# Tuning a nanobody against the MazEF toxin

The target is the mRNA-degrading endonuclease toxin of a MazEF toxin-antitoxin module from Actinomycetes.

Target sequence: MTKFARGQVWRADVPFNDEPAAGKYRPVVVIGISKFGNDEDGVLLVVPVTSFGDGGSPRNGDVVIDDHSQAGLKGRSWARARRLWGLSPRALDAQKGSTGTVSPEVMSAILTEVEKLF

Starting nanobody, numbered sequentially along the chain: EVQLVESGGGLVQPGGSLRLSCAASGVTFDLSRTGWFRQAPGKGREFVATHLSLLPRIRTNYADSVKGRFTISRDNAGNSVYLQMNSLRAEDTAVYYCLFQVLRIPGRATVLSYWGQGTQVTVSS

Folding the sequences together gives this model.
Amino acid sequence: MTKFARGQVWRADVPFNDEPAAGKYRPVVVIGISKFGNDEDGVLLVVPVTSFGDGGSPRNGDVVIDDHSQAGLKGRSWARARRLWGLSPRALDAQKGSTGTVSPEVMSAILTEVEKLF
Amino acid sequence: EVQLVESGGGLVQPGGSLRLSCAASGVTFDLSRTGWFRQAPGKGREFVATHLSLLPRIRTNYADSVKGRFTISRDNAGNSVYLQMNSLRAEDTAVYYCLFQVLRIPGRATVLSYWGQGTQVTVSS
């Protein structure tokens, strides 16, 4: 079984918004793990998170995270639920564990937006 | 690579039943959408039923024309999709295609669609 669980927050190098060529370490919310791919360890499915303190604002499909302390976030943030990203679980090997977990309400809202990708 | 094998079609009288199966390889656990579409002669391919799995969250949807008569289901392993067709009518005559929609990963996730070769269902007395 994996060390990852749905709703956990980790940090990962995931491109965001207006800087497609440069990655940035940012919080991500784990959605699950997929066996469809070319890696025997599977592919970790995540959505990226950004902070209101970074000067942006939520867009259509984004999910606000108001219970940020539970998630291990320094301030109010939002998840880009429709910017689903696949990572190797090995990309997170240097971390000792997740920084926290989003609430069940936030996770439900994220999954509802993820459904719309289909 | 995902490969789909359909079975269960055939000739049946009006009011009869058939169960279609679609077996997939290389698709398991997590976010996927599966379903059935059909194409009658001289017509476009039309939606019949879908099953979206976000384990444990499940969503099913049906075309109005088949609601109450057809049931989509998926086995516990998630590698096969079924369409139980009851109270069949002449207008259900078509080639039935299964669909699997999975995520292209790693990187930015996008949806890839895979179609079966089709199985003929003929409803005639």
């Amino acid at each position: 079984m994996t060390k990852f669980a749905r709703g956990q927050v980790w940090r990962a190098d995931v491109p965001f918004n207006d800087e497609p060529a440069a990655g940035k370490y940012r919080p991500v919310v784990v959605i699950g793990i997929s066996k469809f791919g070319n890696d025997e360890d599977g592919v970790l499915l995540v959505v990226p998170v950004t902070s209101f303190g970074d000067g942006g604002s939520p867009r259509n499909g984004d999910v606000v995270i108001d219970d940020h302390s539970q998630a291990g976030l320094k301030g109010r943030s939002w998840a880009r639920a429709r910017r689903l990203w696949g990572l190797s679980p090995r990309a997170l090997d240097a971390q000792k564990g997740s920084t926290g977990t989003v609430s069940p309400e936030v996770m439900s809202a994220i999954l509802t937006e993820v459904e719309k990708l289909f | 690579e995902v490969q789909l094998v359909e079975s269960g079609g055939g000739l049946v009288q009006p009011g009869g039943s058939l169960r279609l199966s679609c077996a997939a390889s290389g698709v398991t656990f997590d976010l996927s959408r599966t379903g059935w579409f059909r194409q009658a002669p001289g017509k476009g391919r039309e939606f019949v039923a879908t099953h979206l799995s976000l384990l444990p969250r499940i969503r099913t949807n049906y075309a109005d024309s088949v609601k109450g008569r057809f049931t989509i289901s998926r086995d516990n392993a998630g590698n096969s999709v079924y369409l139980q067709m009851n109270s069949l009518r002449a207008e259900d005559t078509a080639v039935y295609y299964c669909l699997f929609q999975v995520l292209r990963i790693p990187g930015r996730a996008t949806v890839l669609s895979y179609w079966g070769q089709g199985t003929q269902v003929t409803v005639s007395s």

All structures and binding effects here are computed, and would need confirming by experiment.

## CDR3 and the start of CDR1

The first variant is Ala109→Val in CDR3, where the alanine rests against target Leu84 and shares a backbone hydrogen bond with it. The mutant should bind less avidly than the starting design. Valine keeps that bond and reaches target Trp85, but binder Leu103 loses target Leu84 and binder Ile105 loses target Leu45. The branched side chain probably nudges its neighbours out of place.

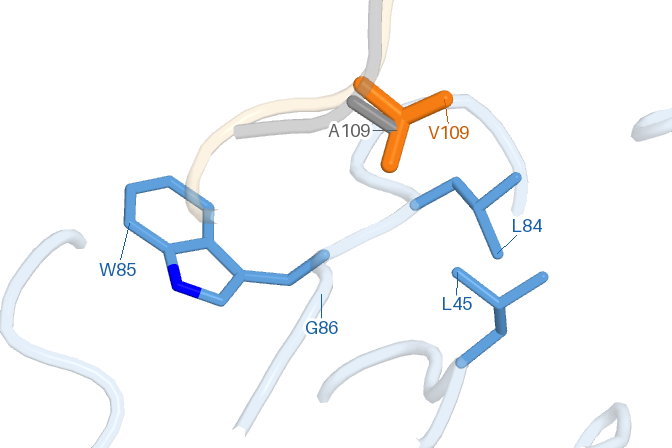
Ala109→Val, with the old side chain gray, the new one orange, and target Leu45, Leu84, Trp85 and Gly86 blue. In every panel, a dashed line is a polar contact in that particular model; the text counts only contacts that most of the models share.

Next, Gly26→Leu in CDR1 comes with Pro106→Asp in CDR3. The glycine only grazes target Phe36, and the proline target Val43 and Gly86. The predicted outcome is a loss in binding. Leu26 gains a backbone hydrogen bond with target Gly37, while Asp106 finds no lasting partner. Glycine and proline often set a loop's shape, so either change could be responsible.

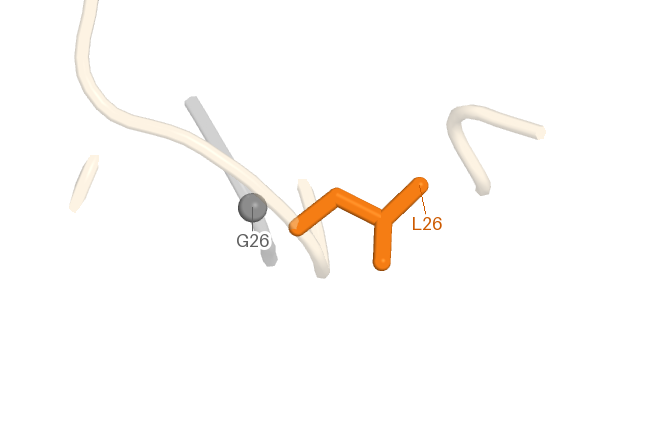
Gly26→Leu, with no target residue near enough to draw.

## CDR1 and CDR2 around the target's helix and strands

Arg59→Tyr replaces a CDR2 arginine that lies against target Glu115 and forms a salt bridge with it. With tyrosine in place, modelled binding is weaker than for the starting design. The ring still touches the glutamate, so the missing positive charge is the likely cost.

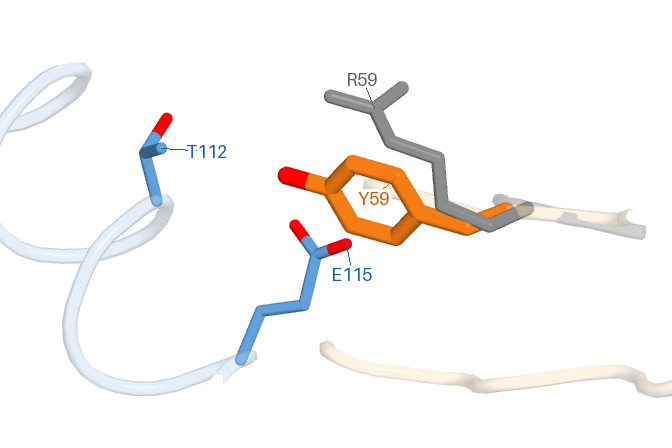
Arg59→Tyr beside target Thr112 and Glu115.

Asp30→Trp and Leu55→Tyr arrive together. Asp30 sits against target Ser34, and the Leu55 backbone hydrogen-bonds to target Arg6. As a result of the pair, predicted affinity drops sharply. The nanobody can no longer be placed reliably on the target, so the contacts cannot show which large ring is the problem.

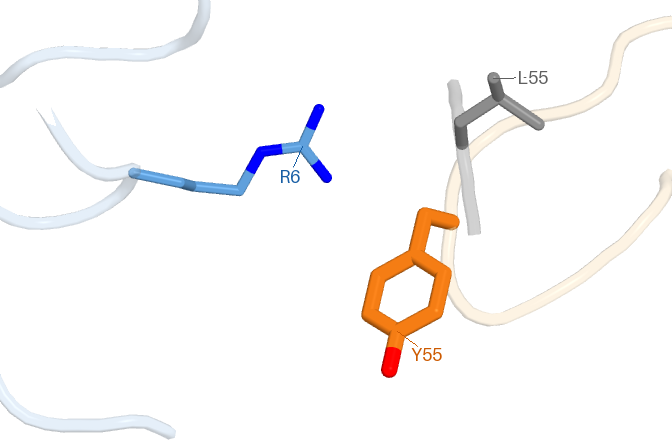
Leu55→Tyr near target Arg6, with the variant laid onto the earlier design's pose.

Asp30→Ile alters that neighbour of target Ser34 on its own. This mutant should bind about as well as the starting design. Isoleucine touches target Gly32 and Ile33 as well as Ser34, but extra contact need not bring a gain, and the change is not kept.

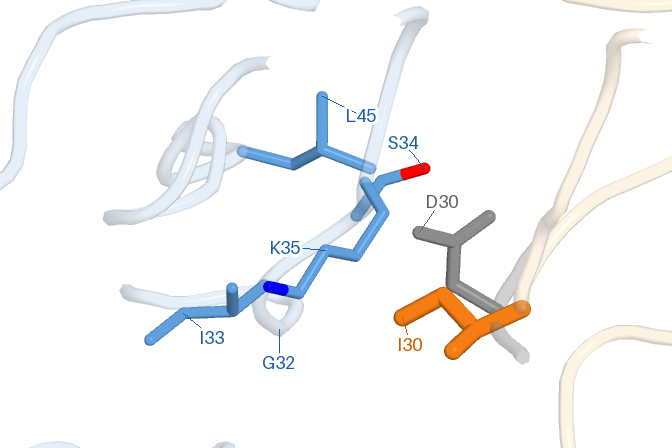
Asp30→Ile with target Gly32, Ile33, Ser34, Lys35 and Leu45.

Leu31→Ile, at a residue touching target Val114 and Phe118, is combined with Arg59→Tyr, at the salt bridge to target Glu115. The expected result is a loss in binding. Ile31 trades target Val114 for Leu45, and now binder Arg57 also loses its salt bridge to Glu115. Since Arg59→Tyr is unfavourable alone, the isoleucine need not be to blame.

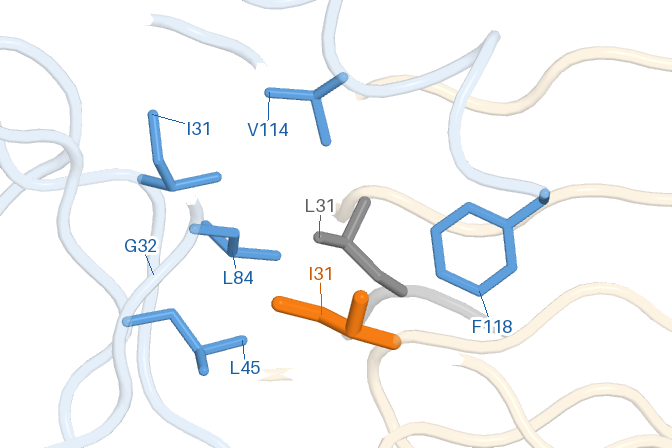
Leu31→Ile among target Ile31, Leu45, Val114 and Phe118.

Gly26→Ser and Ser32→Gln alter CDR1 residues that brush target Phe36 and Phe118, respectively. With both in place, computed binding is about the same, and neither is carried forward. Ser26 has no stable contact, and Gln32 still only skims Phe118. Binder Leu54 gains target Val114 but loses its hydrogen bond to Arg6, and binder Leu31 slips off Phe118, so the shifts may roughly cancel.

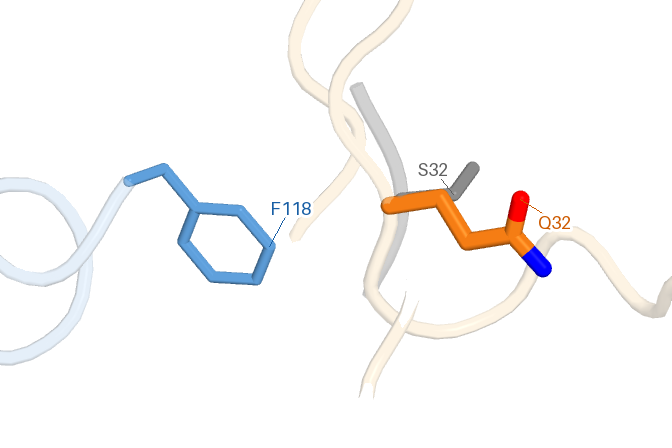
Ser32→Gln next to target Phe118.

## The leucines of the binding loops

Leu54→Asn changes a CDR2 residue that leans on target Glu115 while its backbone hydrogen-bonds to target Arg6. Predicted affinity falls steeply as a result, and no dependable binding geometry emerges. Asparagine could make the same backbone bond, which suggests that the nonpolar side chain matters, either against the target's helix or in shaping the loop.

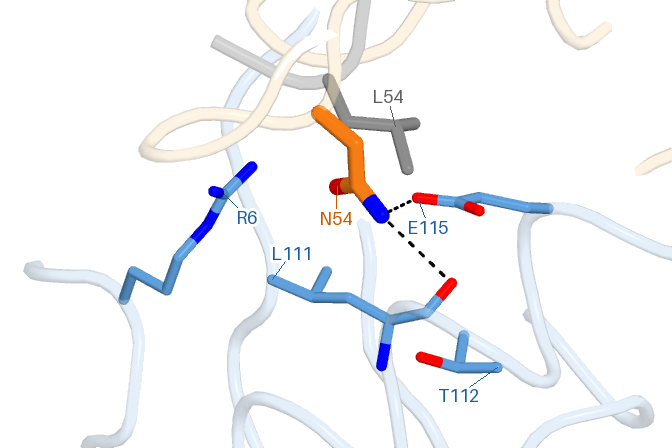
Leu54→Asn with target Arg6, Leu111, Thr112 and Glu115.

Leu54→Glu revisits that position alongside Leu52→Phe, where the leucine touches target Glu115 and Phe118. The double mutant should bind far less avidly than the starting design. Its placement is too uncertain to read contacts from. Glutamate beside target Glu115 would plausibly be repelled, and it is again a polar replacement for Leu54, though the bulkier Phe52 may contribute.

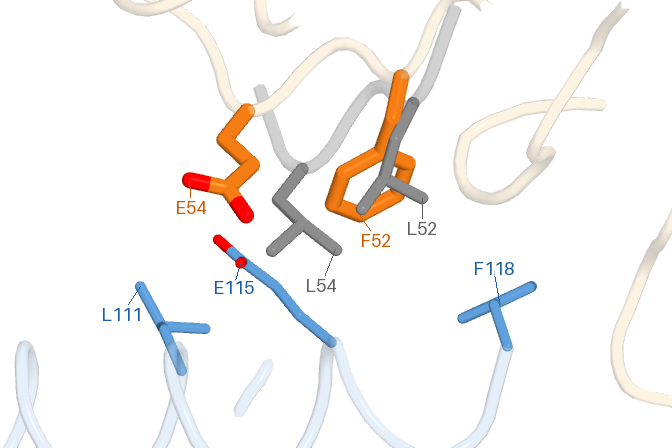
Leu54→Glu and Leu52→Phe laid onto the earlier design's pose, near target Leu111, Glu115 and Phe118.

Leu103→Gly and Tyr114→Arg are both in CDR3. Leu103 nestles among target Leu45, Leu84 and Phe118, whereas binder Tyr114 has no consistent contact. The modelled outcome is a large loss in binding, with no trustworthy arrangement of the complex. Stripping the side chain from that hydrophobic cluster is the likelier cause, but the variant does not isolate it.

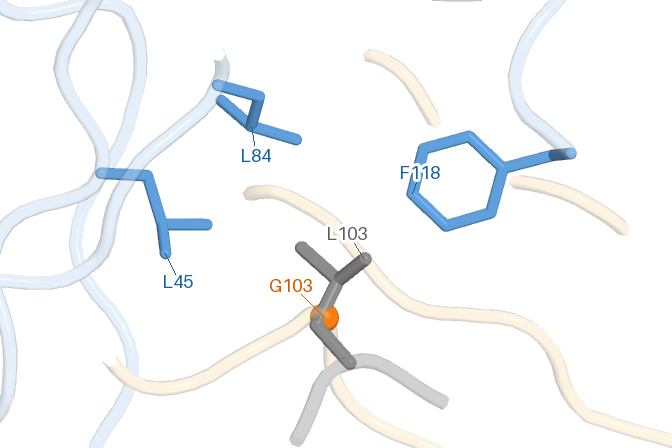
Leu103→Gly facing target Leu45, Leu84 and Phe118.

Leu31→Phe enlarges the CDR1 residue that touches target Val114 and Phe118. With phenylalanine in place, predicted binding is stronger, and this becomes the best design so far. The ring lies instead against target Ile31 and Leu45, while binder Leu54 picks up target Val114 and binder Arg57 target Leu111. Those two side gains also appear in a variant that does no better, so the ring's fit against the nonpolar strand residues is the more convincing explanation.

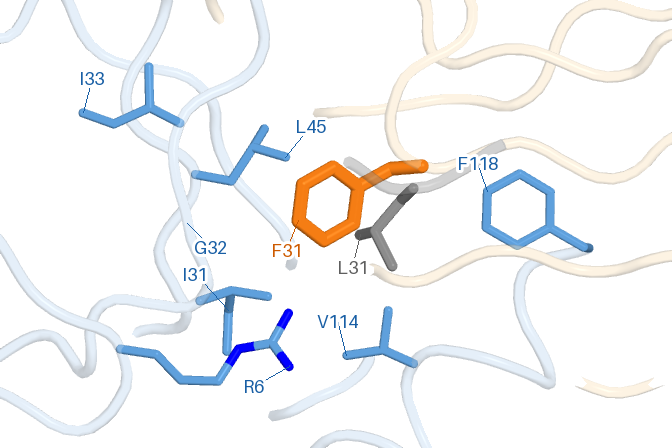
Leu31→Phe among target Ile31, Ile33, Leu45, Val114 and Phe118.

## CDR3 along target Arg83 to Gly86, and the neighbouring loops

With Phe31 carried forward, the next variant adds Leu55→Ile and Ala109→His. Both old residues hydrogen-bond through their backbones, Leu55 to target Arg6 and Ala109 to target Leu84. Computed affinity decreases greatly as a result. Ile55 keeps its bond, although binder Leu54 loses its own to Arg6. His109 touches target Leu84 and Leu117 but gives up the backbone pairing. Crowding at 109 would fit the valine result, though either change may contribute.

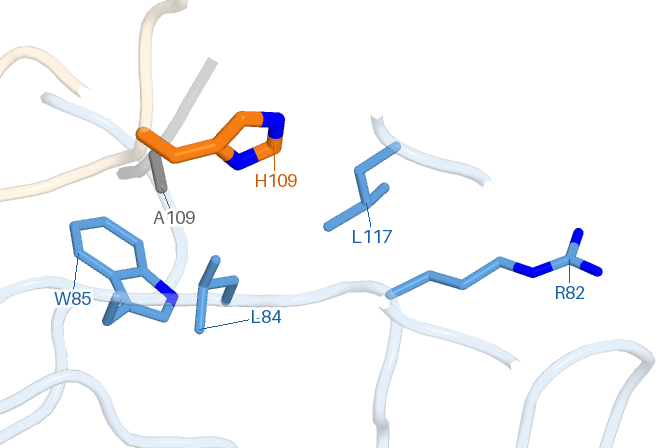
Ala109→His with target Arg82, Leu84, Trp85 and Leu117.

Leu103→Tyr is paired with Gly107→Ser. The leucine sits among target Leu45, Leu84 and Phe118, and the glycine pairs backbone to backbone with target Gly86. This mutant should bind much less avidly than the best design so far, and it yields no credible bound structure. Tyrosine may be too large or polar for the cluster, or serine may disturb a turn that needs glycine.

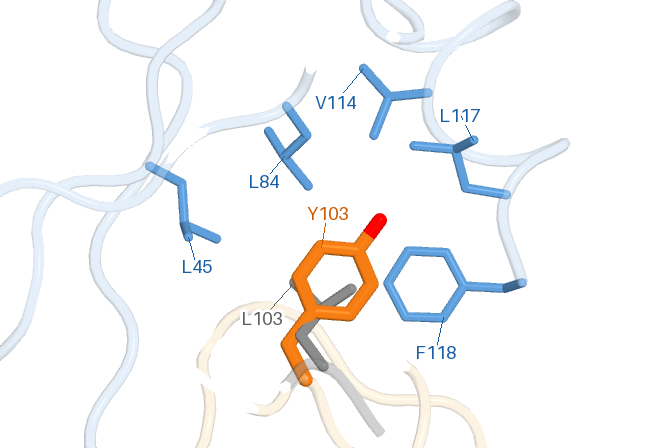
Leu103→Tyr with target Leu45, Leu84, Val114, Leu117 and Phe118.

Thr28→Asp in CDR1 accompanies Arg108→Leu in CDR3. The threonine touches target Lys35, and the arginine lies on target Arg83 and Trp85, bringing two positive charges close. The predicted outcome is an improvement in binding, and both changes join Phe31 in the best design so far. Asp28 hydrogen-bonds to target Ser34 and the Lys35 backbone and touches Phe36, while binder Phe31 shifts from target Ile31 to Ile33. Leu108 keeps both of the arginine's contacts without the like charge. New hydrogen bonds and relieved repulsion are both plausible benefits, and their shares cannot be separated.

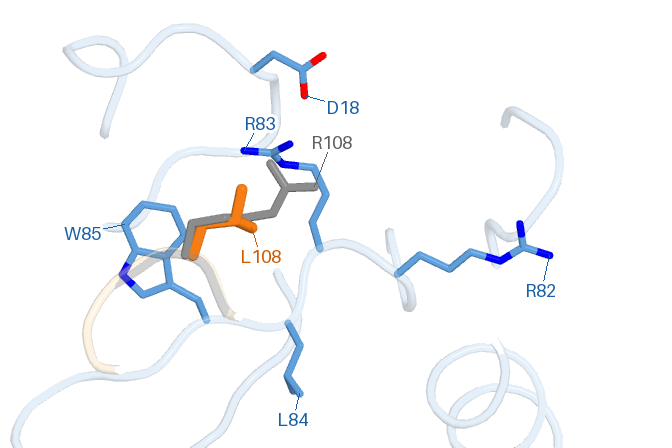
Arg108→Leu beside target Asp18, Arg82, Arg83, Leu84 and Trp85.

On that background, Ala109→Leu replaces the alanine paired with target Leu84. With leucine in place, binding is expected to be far weaker than for the best design so far. The backbone bond survives and leucine reaches target Trp85 and Gly86, but binder Leu103 and Ile105 both lose target Leu45. As with valine, added bulk seems to gain local contact at the expense of the loop's hydrophobic packing.

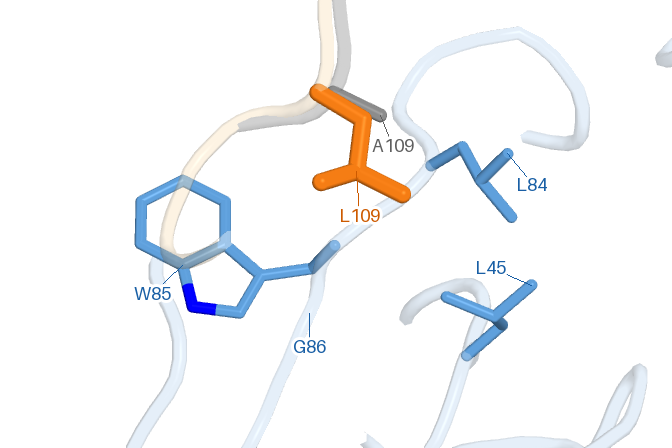
Ala109→Leu with target Leu45, Leu84, Trp85 and Gly86.

## The whole interface

The best design overall carries Thr28→Asp, Leu31→Phe and Arg108→Leu. It is predicted to bind far better than the start, with moderate confidence in the modelled interface.

Final sequence: EVQLVESGGGLVQPGGSLRLSCAASGVDFDFSRTGWFRQAPGKGREFVATHLSLLPRIRTNYADSVKGRFTISRDNAGNSVYLQMNSLRAEDTAVYYCLFQVLRIPGLATVLSYWGQGTQVTVSS

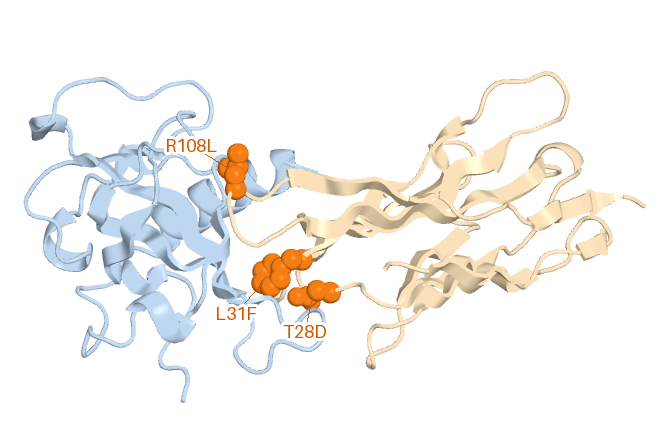
The final complex, with the target pale blue, the binder pale orange and the side chains that differ from the start as orange spheres.

The predictions favor a binder that covers the target's hydrophobic surface around Leu45, Leu84 and Phe118, using an aromatic ring at binder position 31 together with Leu103 and Ile105. Along the target's helix, they favor nonpolar Leu52 and Leu54 in CDR2, with Arg57 and Arg59 supplying positive charge to target Glu115. In CDR3, small Gly107 and Ala109 pair with the target's backbone. An uncharged Leu108 beside target Arg83 and a hydrogen-bonding Asp28 at target Ser34 are supported as a pair.

What they disfavor is extra bulk at binder position 109, a polar side chain at 54 and loss of the charge at 59. Replacing Leu103 also looks risky, although that evidence comes only from double changes.